# Fitting a nanobody to the edge of a GntR domain

A leucine sat on a loop just past the end of a helix, offering a greasy side chain beside a stretch of charged surface. It belonged to the target, a GntR C-terminal domain-containing protein from Burkholderiales, and the binder was a 113-residue nanobody. Nothing was tested at the bench; all structures and binding effects were computed.

Target sequence: MHIEIDTFRQSIRHGDAAWRTRLQQAFDELAAVEQPVCAEHRLRWEHLNARFHEALIAAHASPWTLKVLRLLTRHGERYRRYAIGLVDSGRDVHAEHREIFELAMAGLEARAALALEAHIRATPDLLLRAQRDGMKVLPG

Starting nanobody: DVQLQASGGGSVQAGGSLRLSCVASQNIDLDRAAGWYRQVPGSQRERVALIYKSYTEYAGSVEGRFTISRDNAKNSIYLQMNNLKPEDSAVYYCRAYHGGSYWGQGTQVTVSS

In silico complex, binder last:
């Protein structure tokens, strides 16, 4: 998490017009399939969501940093898939992505980082609640 | 699709004040980012002021003299410019974020010494 947030802040700080163009494209493609996320487009949504998160950090990420973050993102991505698969989680995931995107494009680095951190943290919390609500209680 | 119209520019003596207005074709809610930029010929556009919810940021050269605000009921973003200096002369552009970024046409501000 800290590596992704730090790399995101550096991308906003140092990103050029090409980075902003690619980030816009990634956001537009994702936005088209998450209003709302539906079953027939879920696999496409998962792919575009991953591409959007990679685009957020692309201006500063080294090949090694991307490799590490892809491993960490796959765990977070699986939890996000669970959250989206849970009916009426109360999250508007598109609004979350839109806030992150717009703050990044405006160059509001600290606010963008807070929004991304909140977005990433929310997914494990929903998974734990779904486990309690519908499943056996996990050992303490 | 957001269209922005900027106005309120003009000529003023150093030390004077101007208020720029930018009207949007759609609602600009309190949760979205917006801002003002300026450009002198031969230079890149420079960020002057940003607003996001209640948070504002200013370029150091204008801090204390300029105030960004917005009125969502009027779909408008404002820049109050006080104690103007000749170096503030530029074309001023508003920018709004609504799924993408949108620019106004620009309004000329000229400050004579």
């Amino acid at each position: 998490m800290h590596i992704e947030i730090d790399t995101f802040r550096q991308s906003i700080r140092h990103g050029d017009a090409a980075w902003r163009t690619r980030l816009q494209q990634a956001f537009d493609e994702l936005a088209a399939v998450e209003q709302p996320v539906c079953a027939e487009h879920r696999l496409r949504w998962e792919h575009l969501n991953a591409r959007f998160h990679e685009a957020l950090i692309a201006a500063h990420a080294s090949p090694w940093t991307l490799k590490v973050l892809r491993l960490l993102t796959r765990h977070g991505e699986r939890y996000r898939r669970y959250a989206i698969g849970l009916v009426d989680s109360g999250r508007d995931v598109h609004a979350e992505h839109r806030e992150i995107f717009e703050l990044a494009m405006a160059g509001l680095e600290a606010r963008a980082a807070l929004a991304l951190e909140a977005h990433i943290r929310a997914t494990p919390d929903l998974l734990l609640r779904a486990q309690r609500d519908g499943m056996k209680v996990l050992p303490g | 699709d957001v269209q922005l119209q900027a106005s309120g520019g003009g000529s003023v003596q150093a030390g004077g004040s101007l208020r720029l207005s930018c009207v949007a074709s759609q609602n600009i809610d309190l949760d979205r980012a917006a801002g003002w930029y300026r450009q002198v010929p031969g230079s890149q556009r420079e960020r002057v002021a940003l607003i996001y919810k209640s948070y504002t940021e200013y370029a150091g050269s204008v801090e204390g003299r300029f105030t960004i605000s917005r009125d969502n009921a009027k779909n408008s973003i404002y820049l109050q410019m006080n104690n103007l200096k000749p170096e503030d002369s530029a074309v001023y552009y508003c920018r709004a974020y609504h799924g993408g970024s949108y620019w106004g046409q620009g309004t000329q501000v000229t400050v004579s010494s």

Residues are numbered sequentially along each chain, without an antibody scheme. The site centred on target Glu99, Glu102, Leu103, Met105 and Ala106 in the helix, Leu108 in the loop, and Arg111 beyond it. A script chose the mutations, making each candidate from the running best nanobody.

## 1. Leu50Val

Binder Leu50, in CDR2, rested against target Leu108. With Leu50Val, the nanobody was predicted to bind far more loosely, and it could not be placed confidently on the target. Valine is also hydrophobic but is shorter and branches closer to the backbone, so reach or shape probably mattered.

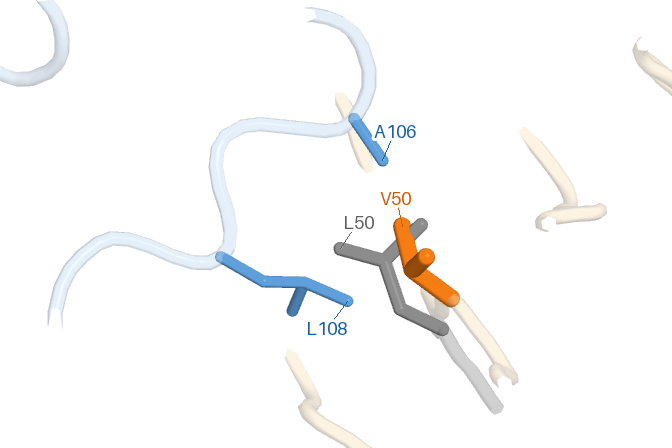
Leu50Val beside target Ala106 and Leu108, with the old side chain gray, the new one orange and target residues blue. In every panel, a dashed line is a polar contact in that particular model; only those that persist from model to model count as bonds in the text.

## 2. Leu50Ile/Glu57Met/Gly99His

Binder Leu50 and Glu57 both touched target Leu108, while the backbone of Gly99, in CDR3, hydrogen-bonded to target Gln24 and Glu102. The combination appeared highly unfavorable to modelled binding and left no reliable complex. Isoleucine branches as valine does, and histidine may have crowded the glycine's place, but these effects could not be separated.

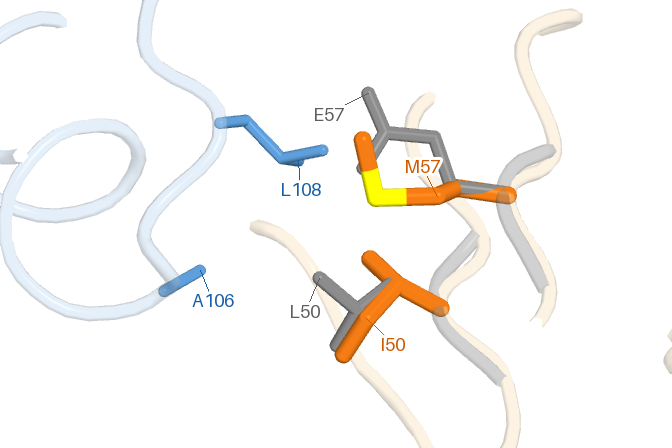
Glu57Met and Leu50Ile, overlaid on the earlier pose, with target Ala106 and Leu108.

## 3. Leu50Val/Tyr52Ser/Tyr97Gly

Besides Leu50, this candidate changed two binder tyrosines. Tyr52 hydrogen-bonded to target Glu99 and lay against it and Leu103, while Tyr97 covered target Glu102, Met105 and Ala106. Predicted binding was far worse than that of the running best, with no dependable placement. Leu50Val had been damaging alone, and removing both rings plausibly cost more contact surface.

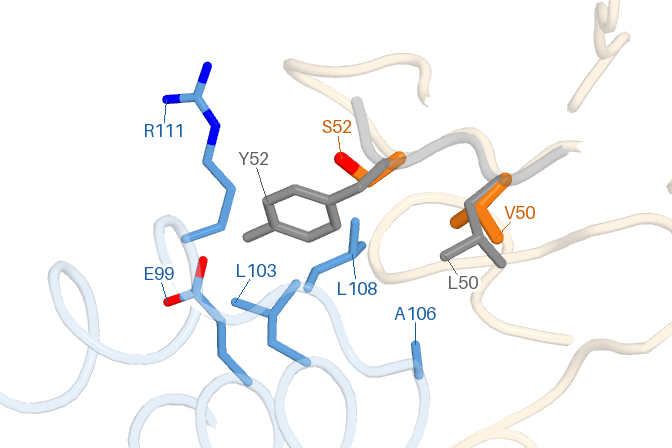
Tyr52Ser and Leu50Val, overlaid on the earlier pose, with target Glu99, Leu103 and Leu108.

## 4. Arg32His/Tyr55Met/Gly100Gln

Binder Arg32, in CDR1, formed a salt bridge with target Glu102 and lay against the like-charged Arg98. Binder Tyr55 leaned on target Leu108 and Arg111, and Gly100 grazed target Gln24. This nanobody was expected to hold the target much more loosely, and its position was uncertain. Histidine, short and mostly neutral, probably could not maintain the salt bridge, though any of the changes could have contributed.

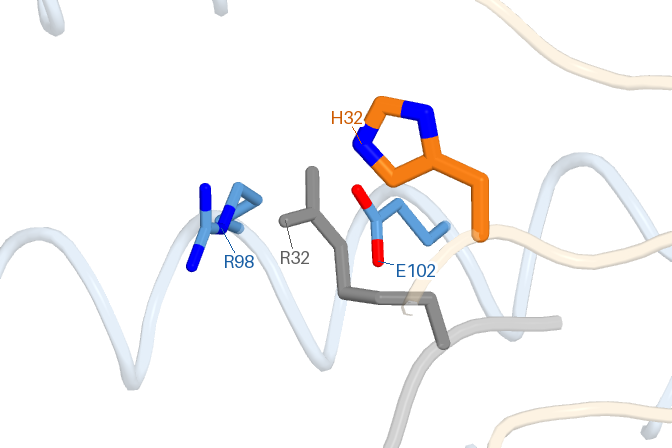
Arg32His with target Arg98 and Glu102.

## 5. Tyr97Lys

The ring of binder Tyr97 lay across target Glu102, Met105 and Ala106. Lysine there seemed strongly unfavorable to computed binding, and no trustworthy complex emerged. A positive charge might look suited to the nearby glutamate, but a thin, flexible chain was probably a poor substitute for a broad ring over methionine and alanine.

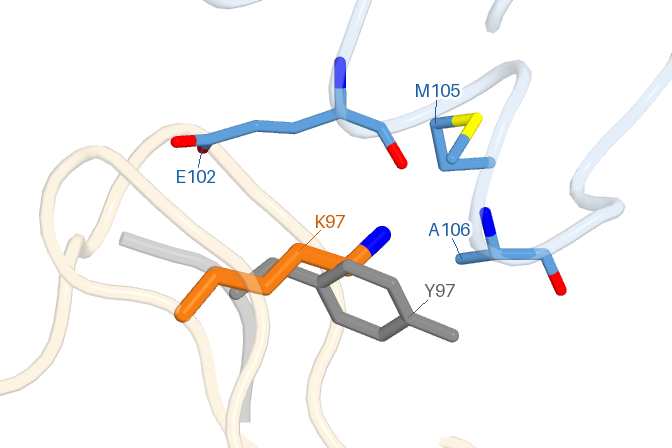
Tyr97Lys, overlaid on the earlier pose, with target Glu102, Met105 and Ala106.

## 6. Arg32Lys/Tyr52Asp/Tyr97Thr

Binder Arg32 and Tyr97 both met target Glu102, and Tyr52 hydrogen-bonded to target Glu99. Modelled binding fell far below that of the running best, with no clear pose. Lysine preserved the charge, but aspartate may have repelled target Glu99, and threonine offered much less surface than a ring.

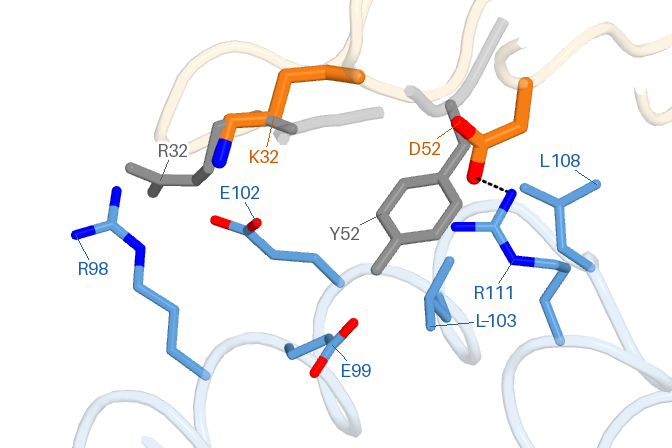
Tyr52Asp and Arg32Lys with target Arg98, Glu99, Glu102 and Leu103.

## 7. Lys53Arg/Tyr97Asn

Binder Lys53 made a salt bridge with target Glu99, while Tyr97 sat further along the same helix. The pair was predicted to loosen binding greatly, leaving the new contacts unresolved. Arginine can still pair with glutamate, so the lost ring was the likelier cause, although Lys53Arg was not tried alone.

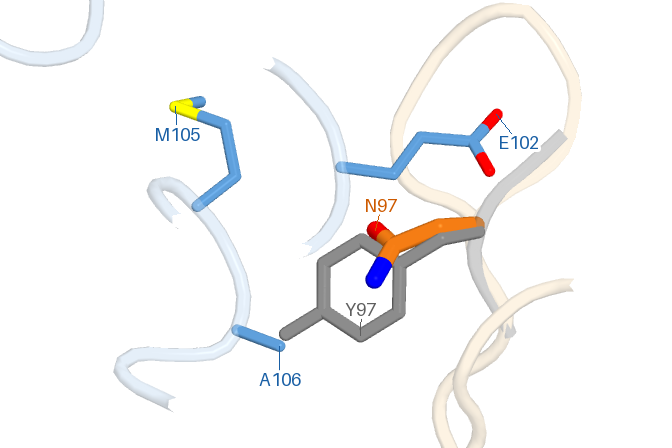
Tyr97Asn, overlaid on the earlier pose, with target Glu102, Met105 and Ala106.

## 8. Tyr55Asn/Ser101Gln

Binder Tyr55 touched target Leu108 and Arg111, whereas binder Ser101 had no consistent partner. These mutations looked very unfavorable to predicted binding and gave no convincing arrangement. Small, polar asparagine probably could not cover the surface that tyrosine had, though an indirect effect of Ser101Gln remained possible.

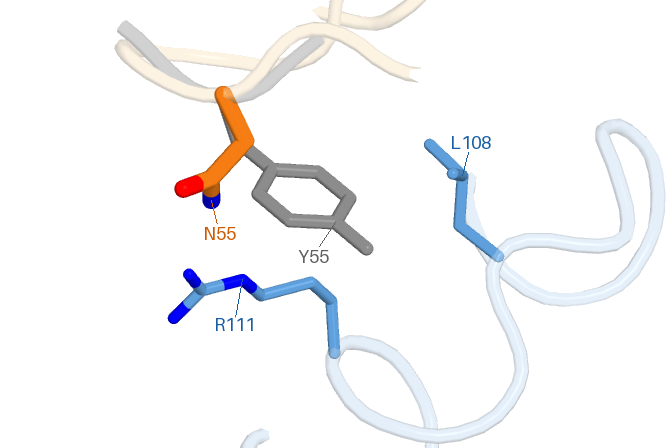
Tyr55Asn, overlaid on the earlier pose, with target Leu108 and Arg111.

## 9. Leu50Ser/Tyr55Trp/Gly100Asn

Binder Leu50 and Tyr55 shared target Leu108, and Gly100 brushed target Gln24. Computed binding was much worse than that of the running best, and the nanobody's placement was unreliable. Serine may have stripped hydrophobic cover from the target's leucine. Whether tryptophan alone would fit stayed unknown.

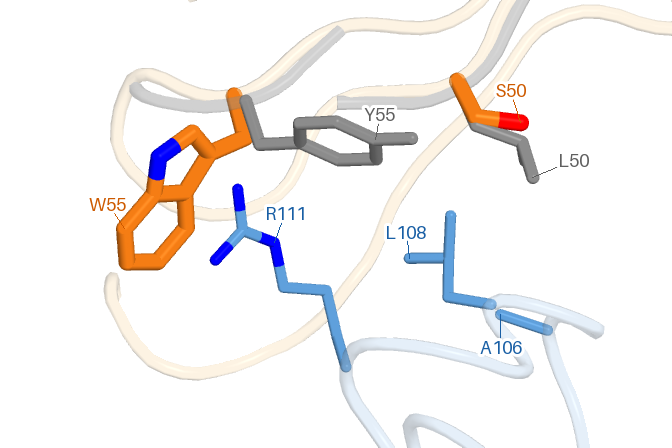
Tyr55Trp and Leu50Ser, overlaid on the earlier pose, with target Ala106, Leu108 and Arg111.

## 10. Ala33Val

Binder Ala33, in CDR1, made only glancing contact with target Ala106 and Leu108. With Ala33Val, the nanobody was predicted to bind more tightly, and it became the running best. Val33 nestled against target Glu102, Leu103, Ala106 and Leu108. Its extra methyl groups probably filled space that alanine had left empty.

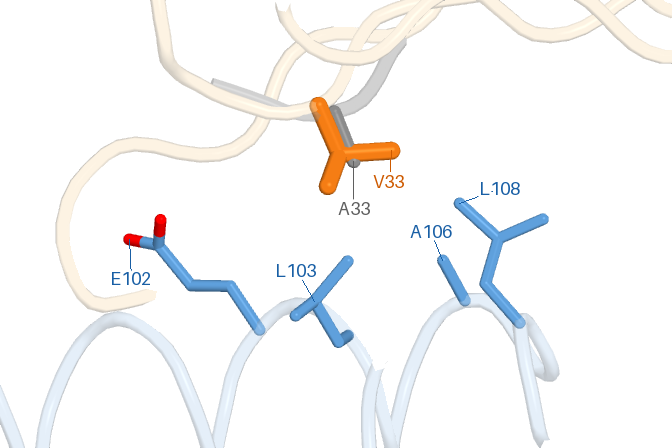
Ala33Val with target Glu102, Leu103, Ala106 and Leu108.

## 11. Tyr55Arg

In the design now carrying Val33, binder Tyr55 still lay against target Leu108 and Arg111. Arginine appeared sharply unfavorable to modelled binding, and no credible pose remained. It likely brought a positive charge too near target Arg111 while giving up the ring's flat surface.

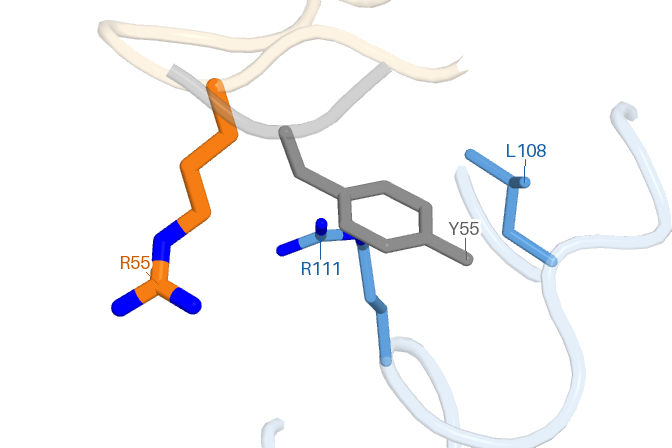
Tyr55Arg with target Leu108 and Arg111.

## 12. Tyr97Leu/Gly99His

Binder Tyr97 spanned target Glu102, Met105 and Ala106, and the Gly99 backbone bonded to target Gln24 and Glu102. Expected binding was far poorer than that of the running best. Leu97 reached only target Ala106, His99 lost the backbone hydrogen bonds and merely skimmed target Glu102, and Val33 parted from target Leu103. A smaller side chain at 97 and a bulkier one at 99 seemingly unseated CDR3.

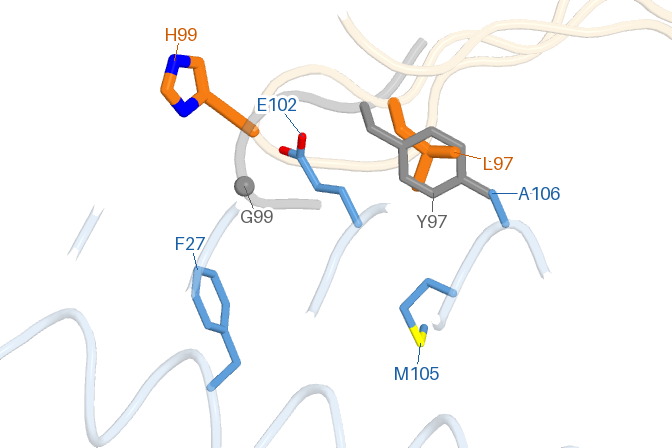
Tyr97Leu and Gly99His with target Phe27, Glu102, Met105 and Ala106.

## 13. Val33Tyr/Tyr52Val/Tyr97Lys

Binder Val33 touched both the target's helix and its loop, while Tyr52 and Tyr97 lay along the helix. This candidate was computed to bind far more weakly, with no well-defined complex. Tyr97Lys had already been costly alone, so the result said little about whether tyrosine overfilled position 33.

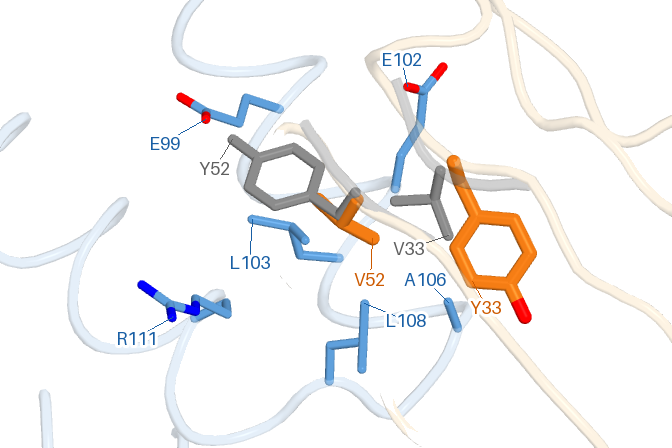
Val33Tyr and Tyr52Val, overlaid on the earlier pose, with target Glu99, Glu102, Leu103, Ala106 and Leu108.

## 14. Tyr52His/Tyr97Phe

Binder Tyr52 hydrogen-bonded to target Glu99, whereas Tyr97 simply rested on the helix. Together these mutations seemed favorable to predicted binding, and both joined Val33 in the running best.

His52 kept the contacts with target Glu99 and Leu103 and added a hydrogen bond to target Arg111. Histidine can donate and accept hydrogen bonds at once, which may suit a place between opposite charges. Phe97 retained target Glu102, Met105 and Ala106, suggesting that the hydroxyl was dispensable. Neither mutation was tried alone, so the gain belonged to the pair.

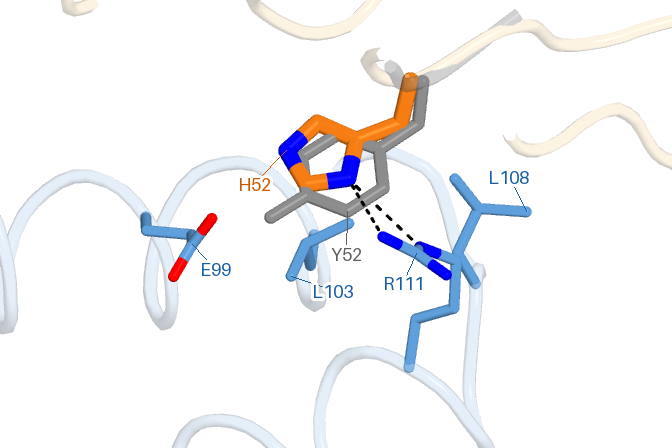
Tyr52His with target Glu99, Leu103, Leu108 and Arg111.

## 15. Ile28Val/Asp29Thr/Asp31Ser

None of these binder CDR1 residues had a lasting contact with the target. Modelled binding was better than that of the running best, and all three mutations were carried forward.

The contacts did not explain the gain. The new residues had no steady partners either, Val33 slipped off target Ala106 and Leu108, and His52 stopped pressing against target Glu99 while keeping its hydrogen bond. Removing two negative charges may have eased longer-range repulsion from the target's glutamates, or CDR1 may have changed shape.

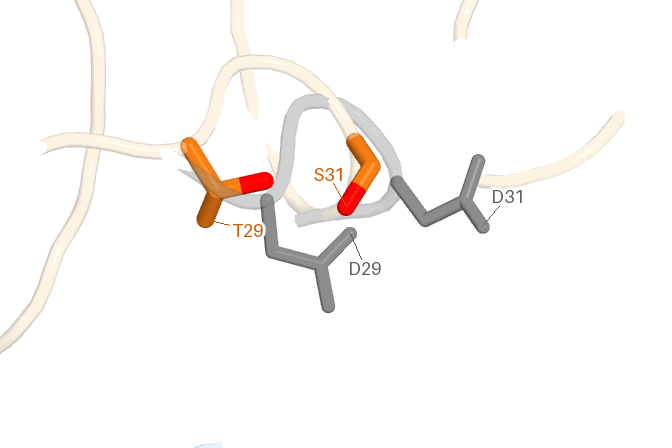
Asp31Ser and Asp29Thr, with no target residue near enough to draw.

## 16. His52Asn/Arg95Met

Binder His52 bridged target Glu99 and Arg111 and touched Leu103, while Arg95, in CDR3, only just reached target Met105. The mutated nanobody was predicted to bind much more loosely and could not be positioned reliably. Asparagine can form hydrogen bonds but may have lacked the ring's reach and surface. Losing the charge of Arg95 could also have mattered.

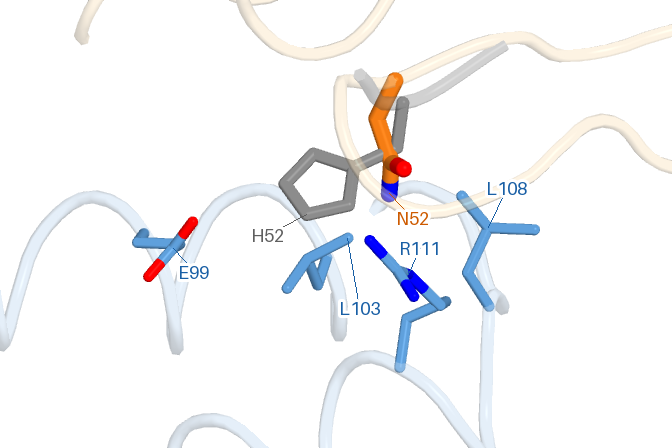
His52Asn, overlaid on the earlier pose, with target Glu99, Leu103, Leu108 and Arg111.

## 17. Arg32His/His52Ala/Glu57Arg

Binder Arg32 paired with target Glu102, His52 bonded to target Glu99 and Arg111, and Glu57 rested on target Leu108. The set appeared deeply unfavorable to computed binding, and its geometry was uncertain. It probably removed polar anchors on both CDR1 and CDR2, which obscured any effect of reversing the charge at 57.

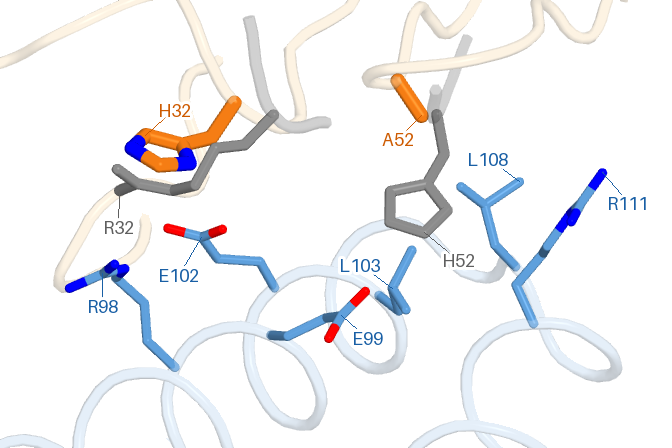
Arg32His and His52Ala with target Arg98, Glu99, Glu102 and Arg111.

## 18. Arg32Glu

Binder Arg32 had mixed company, with like-charged target Arg98 alongside and a salt bridge to target Glu102. Predicted binding after Arg32Glu was worse than that of the running best.

Glu32 found no stable partner, and binder Leu50 lost a contact with target Ala106. New hydrogen bonds, from binder Ser31 to target Glu102 and binder His98 to target Arg98, apparently did not compensate. Attraction to Glu102 seemed to matter more than repulsion from Arg98.

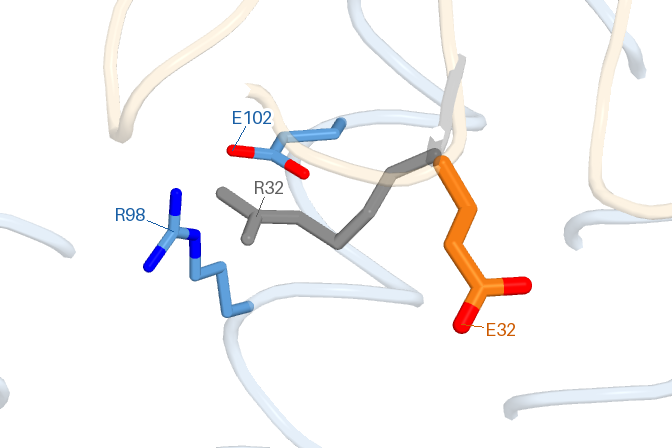
Arg32Glu with target Arg98 and Glu102.

## What this target wants from a binder

The overall best was candidate 15, carrying Ile28Val/Asp29Thr/Asp31Ser/Ala33Val/Tyr52His/Tyr97Phe. It was predicted to bind far better than the starting nanobody, with a confidently modelled interface.

Final nanobody: DVQLQASGGGSVQAGGSLRLSCVASQNVTLSRVAGWYRQVPGSQRERVALIHKSYTEYAGSVEGRFTISRDNAKNSIYLQMNNLKPEDSAVYYCRAFHGGSYWGQGTQVTVSS

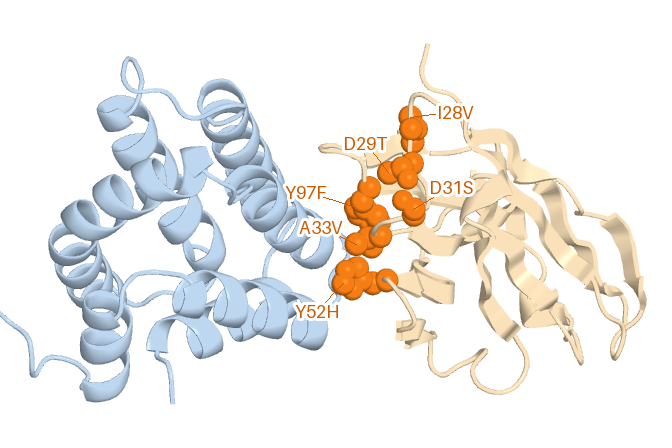
The whole final complex, with the target pale blue, the binder pale orange and side chains that differ from the start as orange spheres.

Along the target's helix, the predictions favored an aromatic ring at binder position 97 over Glu102, Met105 and Ala106, and a compact hydrophobic valine at 33 against Glu102 and Leu103. They also favored partners for the target's glutamates: binder Arg32 and the Gly99 backbone for Glu102, and Lys53 and a hydrogen-bonding ring at 52 for Glu99. Histidine at 52 reached target Arg111 as well.

Around the target's loop, the favored design kept binder Leu50 and Glu57 against Leu108, and Tyr55 against Arg111. Framework Arg47, which was never varied, hydrogen-bonded to the backbone of target Ala106 and Gly107. A less acidic CDR1 may also have helped.

The predictions argued most directly against shortening Leu50 to valine, making position 32 negative, or replacing the ring at 55 or 97 with a positively charged chain. Giving up the ring at 52 or enlarging Gly99 also looked best avoided, though those changes were only seen alongside others.